Designing a nanobody against a diguanylate cyclase

The target, a diguanylate cyclase from Pseudomonadota or one domain of it: MPVWAALNAVRDGSARITHYIATWFDISARKADEQRISHLAQHDVRTDLPNRALCVERLRLALQQADRHKRRLAVLFIDLDRFKNINDSLGHHIGDAVLRSVSSQLQRGVRSGDTVSRMGGDEFVVILNQP

The starting nanobody: QVQLVETGGGLVQAGGSLRLSCAASGNISGVLRMGWYRQAPGKQRELVAAIHILDVELYADSVQGRFTISRDNAKNAVYLQMNSLTPEDTAVYFCNARIQRDYYSGEVADYWGQGTQVTVSS

This is the structural model for those sequences.
């Protein structure tokens, strides 16, 4: 049960403090906010795939595990042909739909321990722990 | 703005070696990858070699084992050592850098050098 007793303040940009009181303080909302912020910092907003930062973190761990267990892994670097032309001619709504479709297809092609990520633009990176 | 300047191209006999250099200047924060592409007359530009995240090296099948890419972060430079050259390696070689411009939107930009000619004579 994530509960706590503390006098703490909720702050925003210009307002230093709005109020507070309470002899105890439910920290469930704070944990949910921390999880949401972490997710946004580590995932691509268009596809919800891991972003570059999370991809690097996962690749680093996968390399350490592969070295420890004397195994190999595969890393796929995938660019979408003519994606800029699609965006320029058909609009960003169509381009975003293409990105999400590719994301779904790649995710169906891997196992639960593998990683599908988007680096930005038309680039995806796939980490296959047991190729 | 990012500027890429290639050097090291030229004429070499088959079996010989060349080393290409690419120096990057300008706003280079957020580089996702740097590498080399080439384009022979009448052909499409193709990837030759690249260095990506965590210094993962990528090579085209046709150059694997003969070419080696490396990077000097202090000089913001990338190098392509080309050994055992054949006339089929004759092309204009372009340096490329892909840079993440916006963390949240995932916008990237590709920057290219002007190219350097490599000619391998038989």
């Amino acid at each position: 049960m994530p509960v706590w007793a503390a006098l703490n303040a909720v702050r925003d940009g210009s307002a230093r403090i709005t109020h507070y009181i309470a002899t105890w303080f439910d920290i469930s909302a704070r944990k949910a906010d921390e999880q949401r912020i972490s997710h946004l910092a580590q995932h691509d907003v268009r596809t919800d795939l891991p972003n570059r930062a999370l991809c690097v973190e996962r690749l680093r761990l996968a390399l350490q595990q592969a070295d420890r267990h004397k195994r190999r892994l595969a890393v796929l670097f995938i660019d979408l042909d003519r994606f800029k032309n699609i965006n320029d001619s058909l609009g960003h709504h169509i381009g975003d739909a293409v990105l999400r479709s590719v994301s779904s297809q790649l995710q169906r092609g891997v196992r639960s321990g593998d990683t599908v990520s988007r680096m930005g633009g038309d680039e995806f990176v796939v980490i296959l722990n047991q190729p | 703005q990012v500027q890429l300047v290639e050097t090291g191209g030229g004429l070499v006999q088959a079996g010989g070696s060349l080393r290409l250099s690419c120096a990057a200047s300008g706003n280079i924060s957020g580089v996702l990858r740097m590498g080399w592409y080439r384009q022979a007359p009448g052909k499409q530009r193709e990837l030759v070699a690249a260095i990506h995240i965590l210094d993962v090296e990528l090579y085209a099948d046709s150059v694997q084992g003969r070419f080696t890419i490396s990077r000097d972060n202090a000089k913001n430079a990338v190098y392509l050592q080309m050994n055992s050259l054949t006339p089929e390696d004759t092309a204009v070689y372009f340096c490329n850098a892909r840079i993440q411009r916006d963390y949240y939107s995932g916008e990237v930009a590709d920057y290219w050098g002007q190219g350097t000619q490599v000619t391998v004579s038989s």

The target's site includes a helical stretch carrying Arg52, Val56, Leu59 and Arg60, strands bearing hydrophobic Phe77 and Met119 and acidic Asp79 and Glu123, and a turn at Gly121 and Asp122. Numbering is sequential along each chain and follows no antibody scheme. All structures and effects on binding are computed rather than measured, reflecting how a model judges the interface. Each variant is made from the best design so far, called the parent, and every substitution is in the nanobody.

1. Q: What do His52→Tyr in CDR2 and Gln100→Leu in CDR3 do? A: The modelled interaction gets much weaker, and the parent stays. Binder His52 lies against target Phe77 and Met119 and hydrogen-bonds to Glu123, whereas binder Gln100 only grazes the target. Tyrosine may be too large for the histidine's place, but the variant cannot be positioned reliably enough to tell.

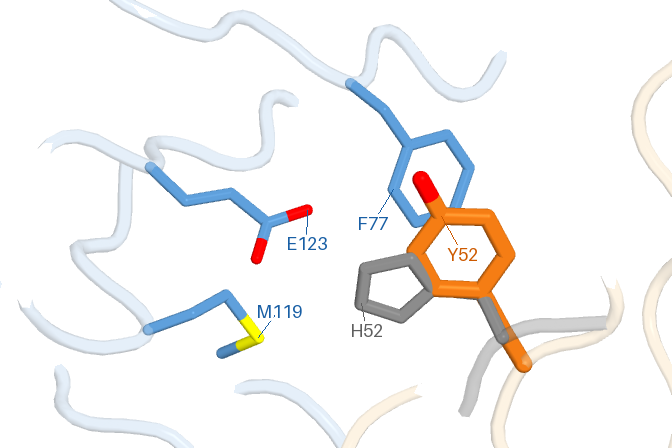
His52→Tyr, overlaid on the parent's pose near target Phe77, Met119 and Glu123, with the old side chain gray, the new one orange and the target's residues blue. Each close-up shows one of several predicted models, with close polar atoms joined by dashes; only those that persist from model to model count as bonds in the text.

2. Q: How do Arg98→Leu and Gly106→Asp, both in CDR3, fare? A: They are computed to be highly unfavorable and are dropped. In the parent, Arg98 forms salt bridges with target Asp79, Asp122 and Glu123, and Gly106 shares a backbone hydrogen bond with target Gly121. The new arrangement is uncertain, but removing a positive charge and adding a negative one probably suits this acidic patch poorly.

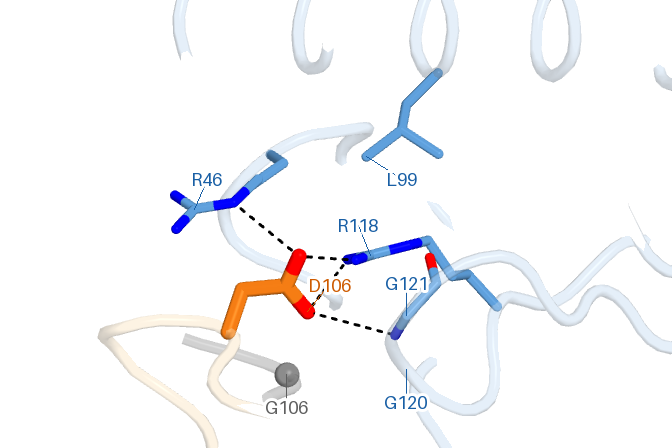
Gly106→Asp near target Arg46, Arg118, Gly120 and Gly121.

3. Q: What about Leu54→Glu in CDR2 with Tyr104→Arg in CDR3? A: This variant is predicted to bind more tightly and becomes the parent. Glu54 keeps the leucine's packing against target Val56, Leu59 and Arg60 and adds a salt bridge to Arg60. Position 104 just brushes target Val45 either way. Elsewhere, binder Gln100 gains a hydrogen bond to the target's Met119 backbone, while binder Tyr103 stops packing against target Ala41. The charge pair plausibly contributes, though neither substitution is tested alone.

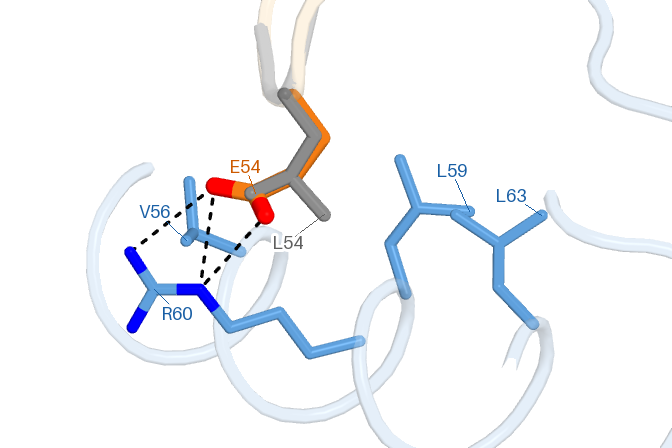
Leu54→Glu beside target Val56, Leu59, Arg60 and Leu63.

4. Q: What follows from Leu32→Arg in CDR1 with Gly106→Phe? A: The pair is expected to hurt and is set aside. Arg32 retains packing with target Arg52 and Met119, adding a hydrogen bond to the Met119 backbone and a salt bridge to Glu123. Phe106 keeps its backbone bond and reaches target Arg118. These gains do not explain the outcome; fitting in two bulky side chains may carry a cost.

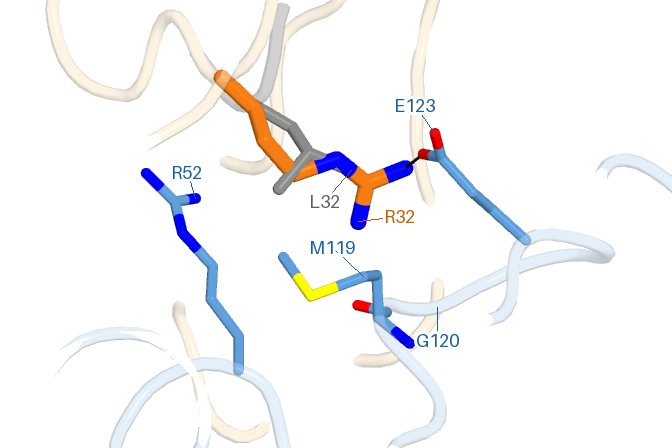
Leu32→Arg among target Arg52, Met119, Gly120 and Glu123.

5. Q: What does Val31→Leu in CDR1 do alone? A: Predicted binding is about the same, so the parent stands. Either residue hydrogen-bonds to target Arg52 through its backbone, a contact that needs no particular side chain.

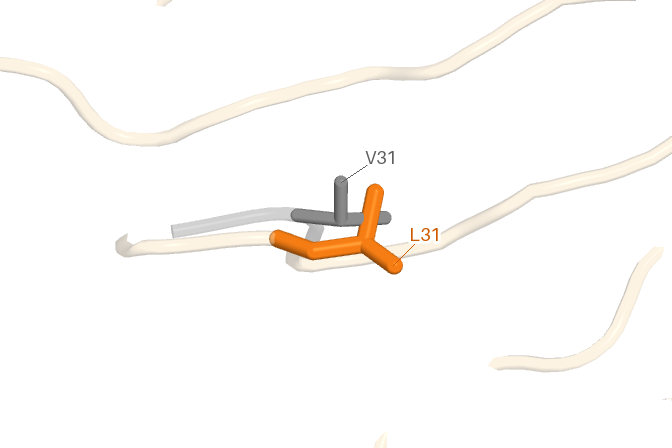
Val31→Leu, with no target residue near enough to draw.

6. Q: And Gln100→Leu alone? A: It is computed to be neutral and is not kept. Leucine still rests against target Arg52 but loses the hydrogen bond to the Met119 backbone. Perhaps in compensation, the binder's Ser105 backbone bonds to target Arg118, and binder Val108 meets target Gly121. This result points to His52→Tyr as the likely problem in variant 1.

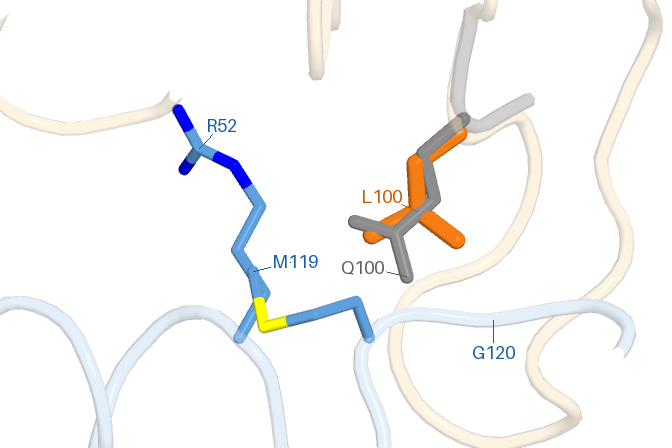
Gln100→Leu near target Arg52, Met119 and Gly120.

7. Q: How do Gly30→Asp and Val31→Ser in CDR1 compare with the parent? A: The modelled interaction is essentially unchanged, and neither is carried forward. Both positions keep their backbone hydrogen bonds to target Arg52, and the new aspartate forms no salt bridge with it. Binder Arg98 loses its bridge to target Asp79 without an evident net penalty.

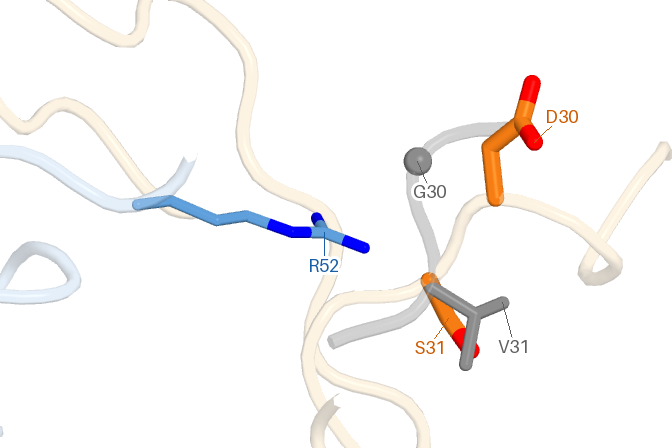
Gly30→Asp and Val31→Ser beside target Arg52.

8. Q: What happens with Arg33→Asn in CDR1 and Leu58→Phe in CDR2? A: The variant is far inferior by the score and is discarded. The parent's Arg33 pairs with target Asp79 and Glu123, and its Leu58 leans on target Phe77. No dependable complex emerges. Neutral asparagine cannot make those salt bridges, and the larger ring may crowd Phe77, so either could be responsible.

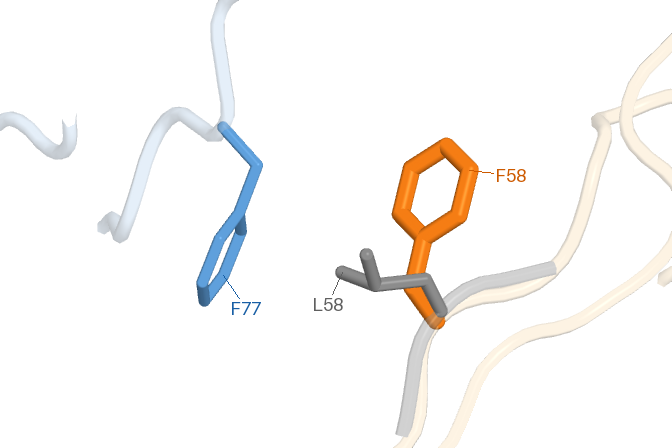
Leu58→Phe, overlaid on the parent's pose beside target Phe77.

9. Q: What is the effect of Gly30→Ser with His52→Val? A: The variant is predicted to bind much more weakly, leaving the parent in place. Its placement is unreliable, but valine cannot reproduce the hydrogen bond from binder His52 to target Glu123, and it offers no ring to target Phe77. Since position 30 works through its backbone and tolerates aspartate in variant 7, the histidine's loss is the likelier cause.

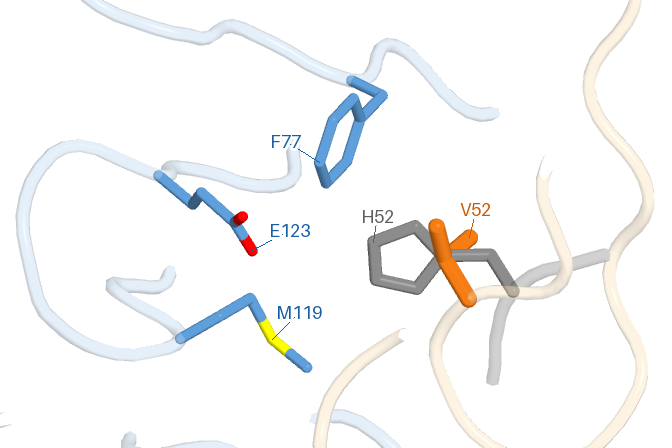
His52→Val near target Phe77, Met119 and Glu123.

10. Q: How does Leu58→Ile fare? A: It is about level by the score, and leucine stays. Isoleucine touches target Phe77 as leucine does, suggesting that a similarly sized hydrophobic side chain serves despite different branching.

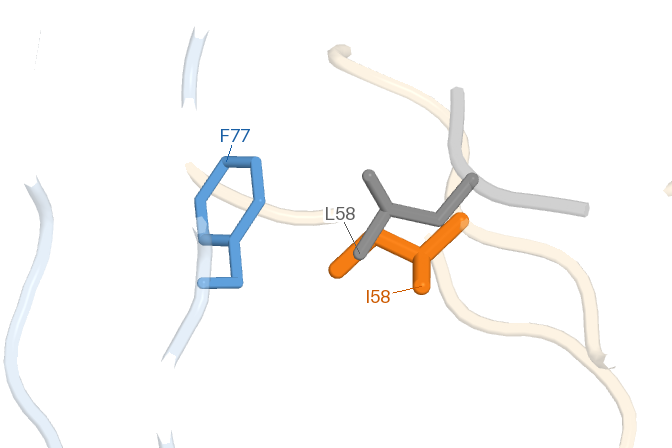
Leu58→Ile beside target Phe77.

11. Q: What does Gly106→Ala do? A: The modelled interaction gets stronger, making this the parent. The backbone bond to target Gly121 persists. Binder Gln100 and Tyr103 gain hydrogen bonds to target Arg52, and binder Arg104 settles against target Ala41, although binder Arg98 loses its bridge to target Asp79. The methyl group adds no contact itself, so it may act by restricting the loop's flexibility.

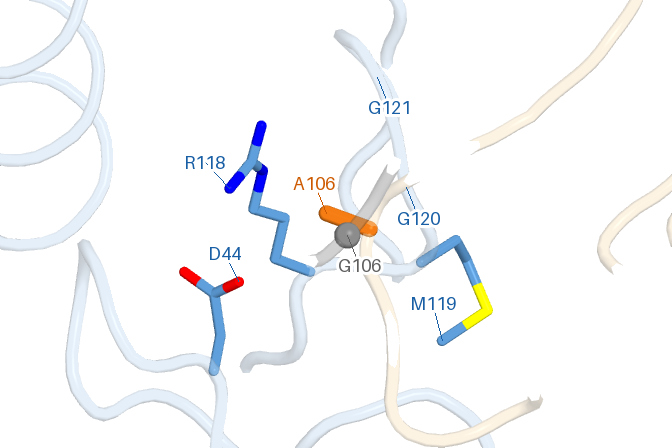
Gly106→Ala near target Asp44, Arg118, Gly120 and Gly121.

12. Q: What comes of Leu32→Glu in CDR1 with Val108→Leu in CDR3? A: They are expected to hurt badly and are rejected. In the parent, Leu32 sits against target Arg52 and Met119, and Val108 against target Gly120. The variant has no trustworthy placement. Glutamate may be repelled by target Glu123, or the longer leucine may fit poorly against Gly120.

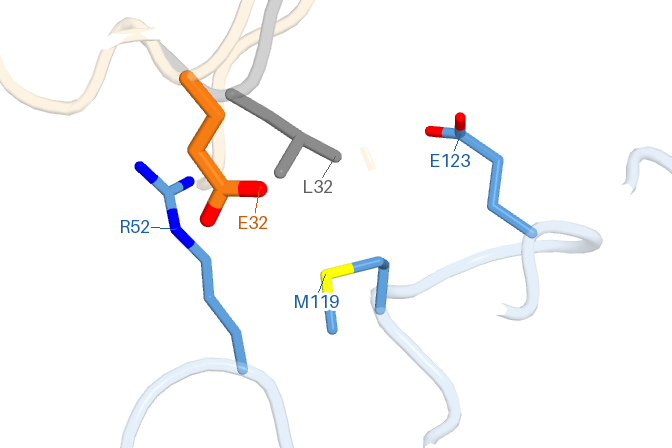
Leu32→Glu, overlaid on the parent's pose near target Arg52, Met119 and Glu123.

13. Q: What about Ile53→Leu and Leu58→Gly, both in CDR2? A: The combination is computed to be very unfavorable, and the parent remains. Binder Ile53 contacts target Val56, Leu59 and Phe77, and binder Leu58 also covers Phe77. The new contacts cannot be read with confidence. Glycine removes a side chain while leucine reshapes another, which probably disrupts this hydrophobic cluster.

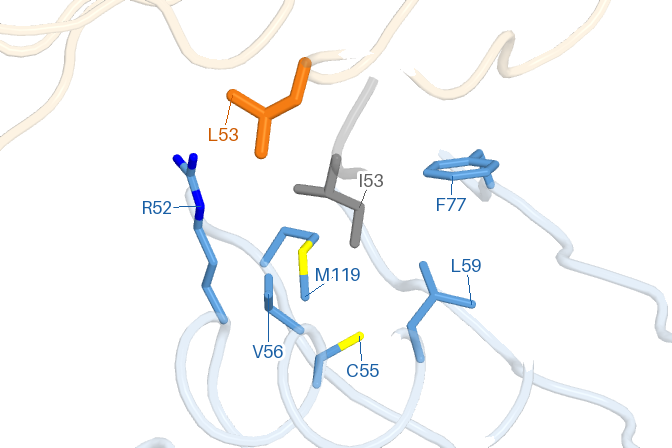
Ile53→Leu, overlaid on the parent's pose among target Val56, Leu59, Phe77 and Met119.

14. Q: How do Leu32→Asn in CDR1 and Tyr103→Arg in CDR3 perform? A: The variant is superior by the score, and both are kept. Asn32 still packs against target Met119 and now hydrogen-bonds to its backbone and to Arg52. Arg103 gives up the tyrosine's hold on target Arg52 and finds no lasting partner. Binder Arg98 regains target Asp79 and the binder's Ser105 backbone bonds to target Arg46, while binder Ile53, Gln100 and Arg104 each lose a contact. A compact, neutral amide may suit position 32, though its share cannot be separated.

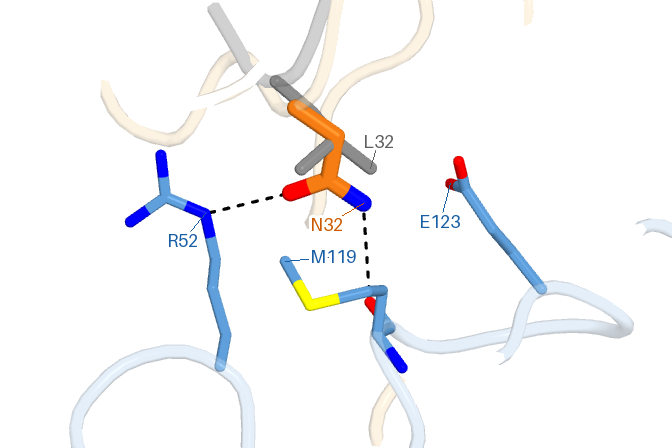
Leu32→Asn among target Arg52, Met119 and Glu123.

15. Q: What happens when Val31→Leu and Gln100→Leu come together? A: They are expected to help, and the variant becomes the parent. Leu31 keeps the backbone bond to target Arg52. Leu100 stays against Arg52 but loses the bond to target Met119, and binder Val108 gains target Gly121. Each is neutral alone on an earlier parent, and the contacts do not explain the difference. Possibly binder Asn32, now bonding to the Met119 backbone, makes the glutamine dispensable.

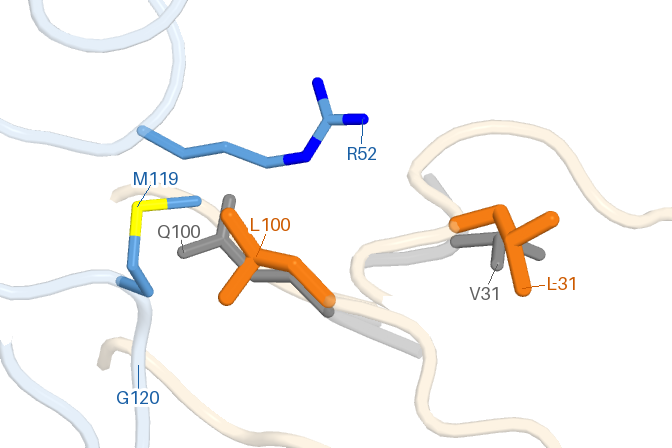
Gln100→Leu and Val31→Leu, shown with target Arg52, Met119 and Gly120.

16. Q: What do Ile28→Leu in CDR1 and Ala109→Asp in CDR3 do? A: Predicted binding hardly moves, and the parent is retained. Neither position has a consistent target contact before or after, which probably accounts for the result.

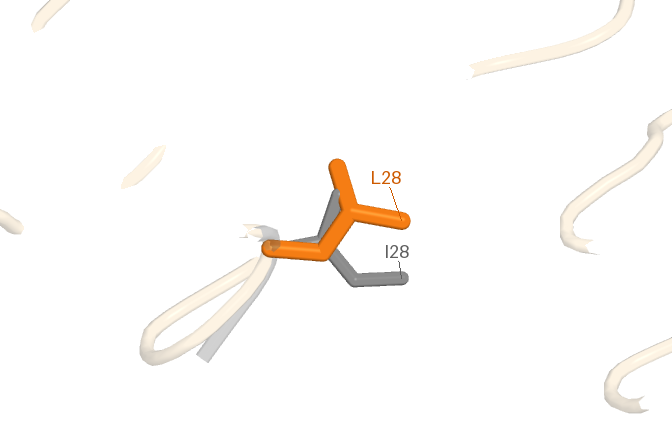
Ile28→Leu, with no target residue close enough to show.

The best design is variant 15, predicted to bind far more tightly than the start, with a confidently modelled interface. It carries Val31→Leu, Leu32→Asn, Leu54→Glu, Gln100→Leu, Tyr103→Arg, Tyr104→Arg and Gly106→Ala.

Its sequence: QVQLVETGGGLVQAGGSLRLSCAASGNISGLNRMGWYRQAPGKQRELVAAIHIEDVELYADSVQGRFTISRDNAKNAVYLQMNSLTPEDTAVYFCNARILRDRRSAEVADYWGQGTQVTVSS

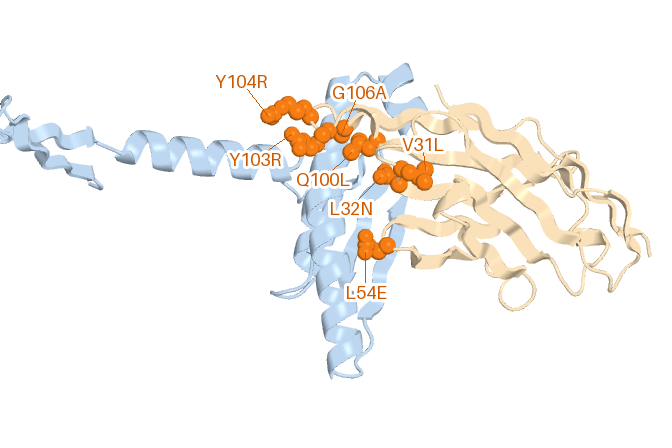
The final complex, with the target pale blue, the binder pale orange and the side chains that differ from the start as orange spheres.

The predictions favor a binder that meets the target's acidic Asp79, Asp122 and Glu123 with arginines at 33 and 98, and keeps a histidine at 52 between target Phe77 and Glu123. They favor aliphatic side chains at binder 53, 56 and 58 over the target's hydrophobic patch of Val56, Leu59, Phe77 and Met119. Glutamate suits binder 54 beside target Arg60, although the final model shows packing there without the salt bridge.

Around target Arg52 and Met119, the favored binder combination is Asn32 with Leu31 and Leu100. Against target Gly120 and Gly121, it is a small Ala106 and Val108. The changes to avoid, all inferred from paired substitutions, are replacing binder His52, Arg33 or Arg98, putting a charge at 32, stripping the side chain from 58, and placing a bulky or acidic residue at 106.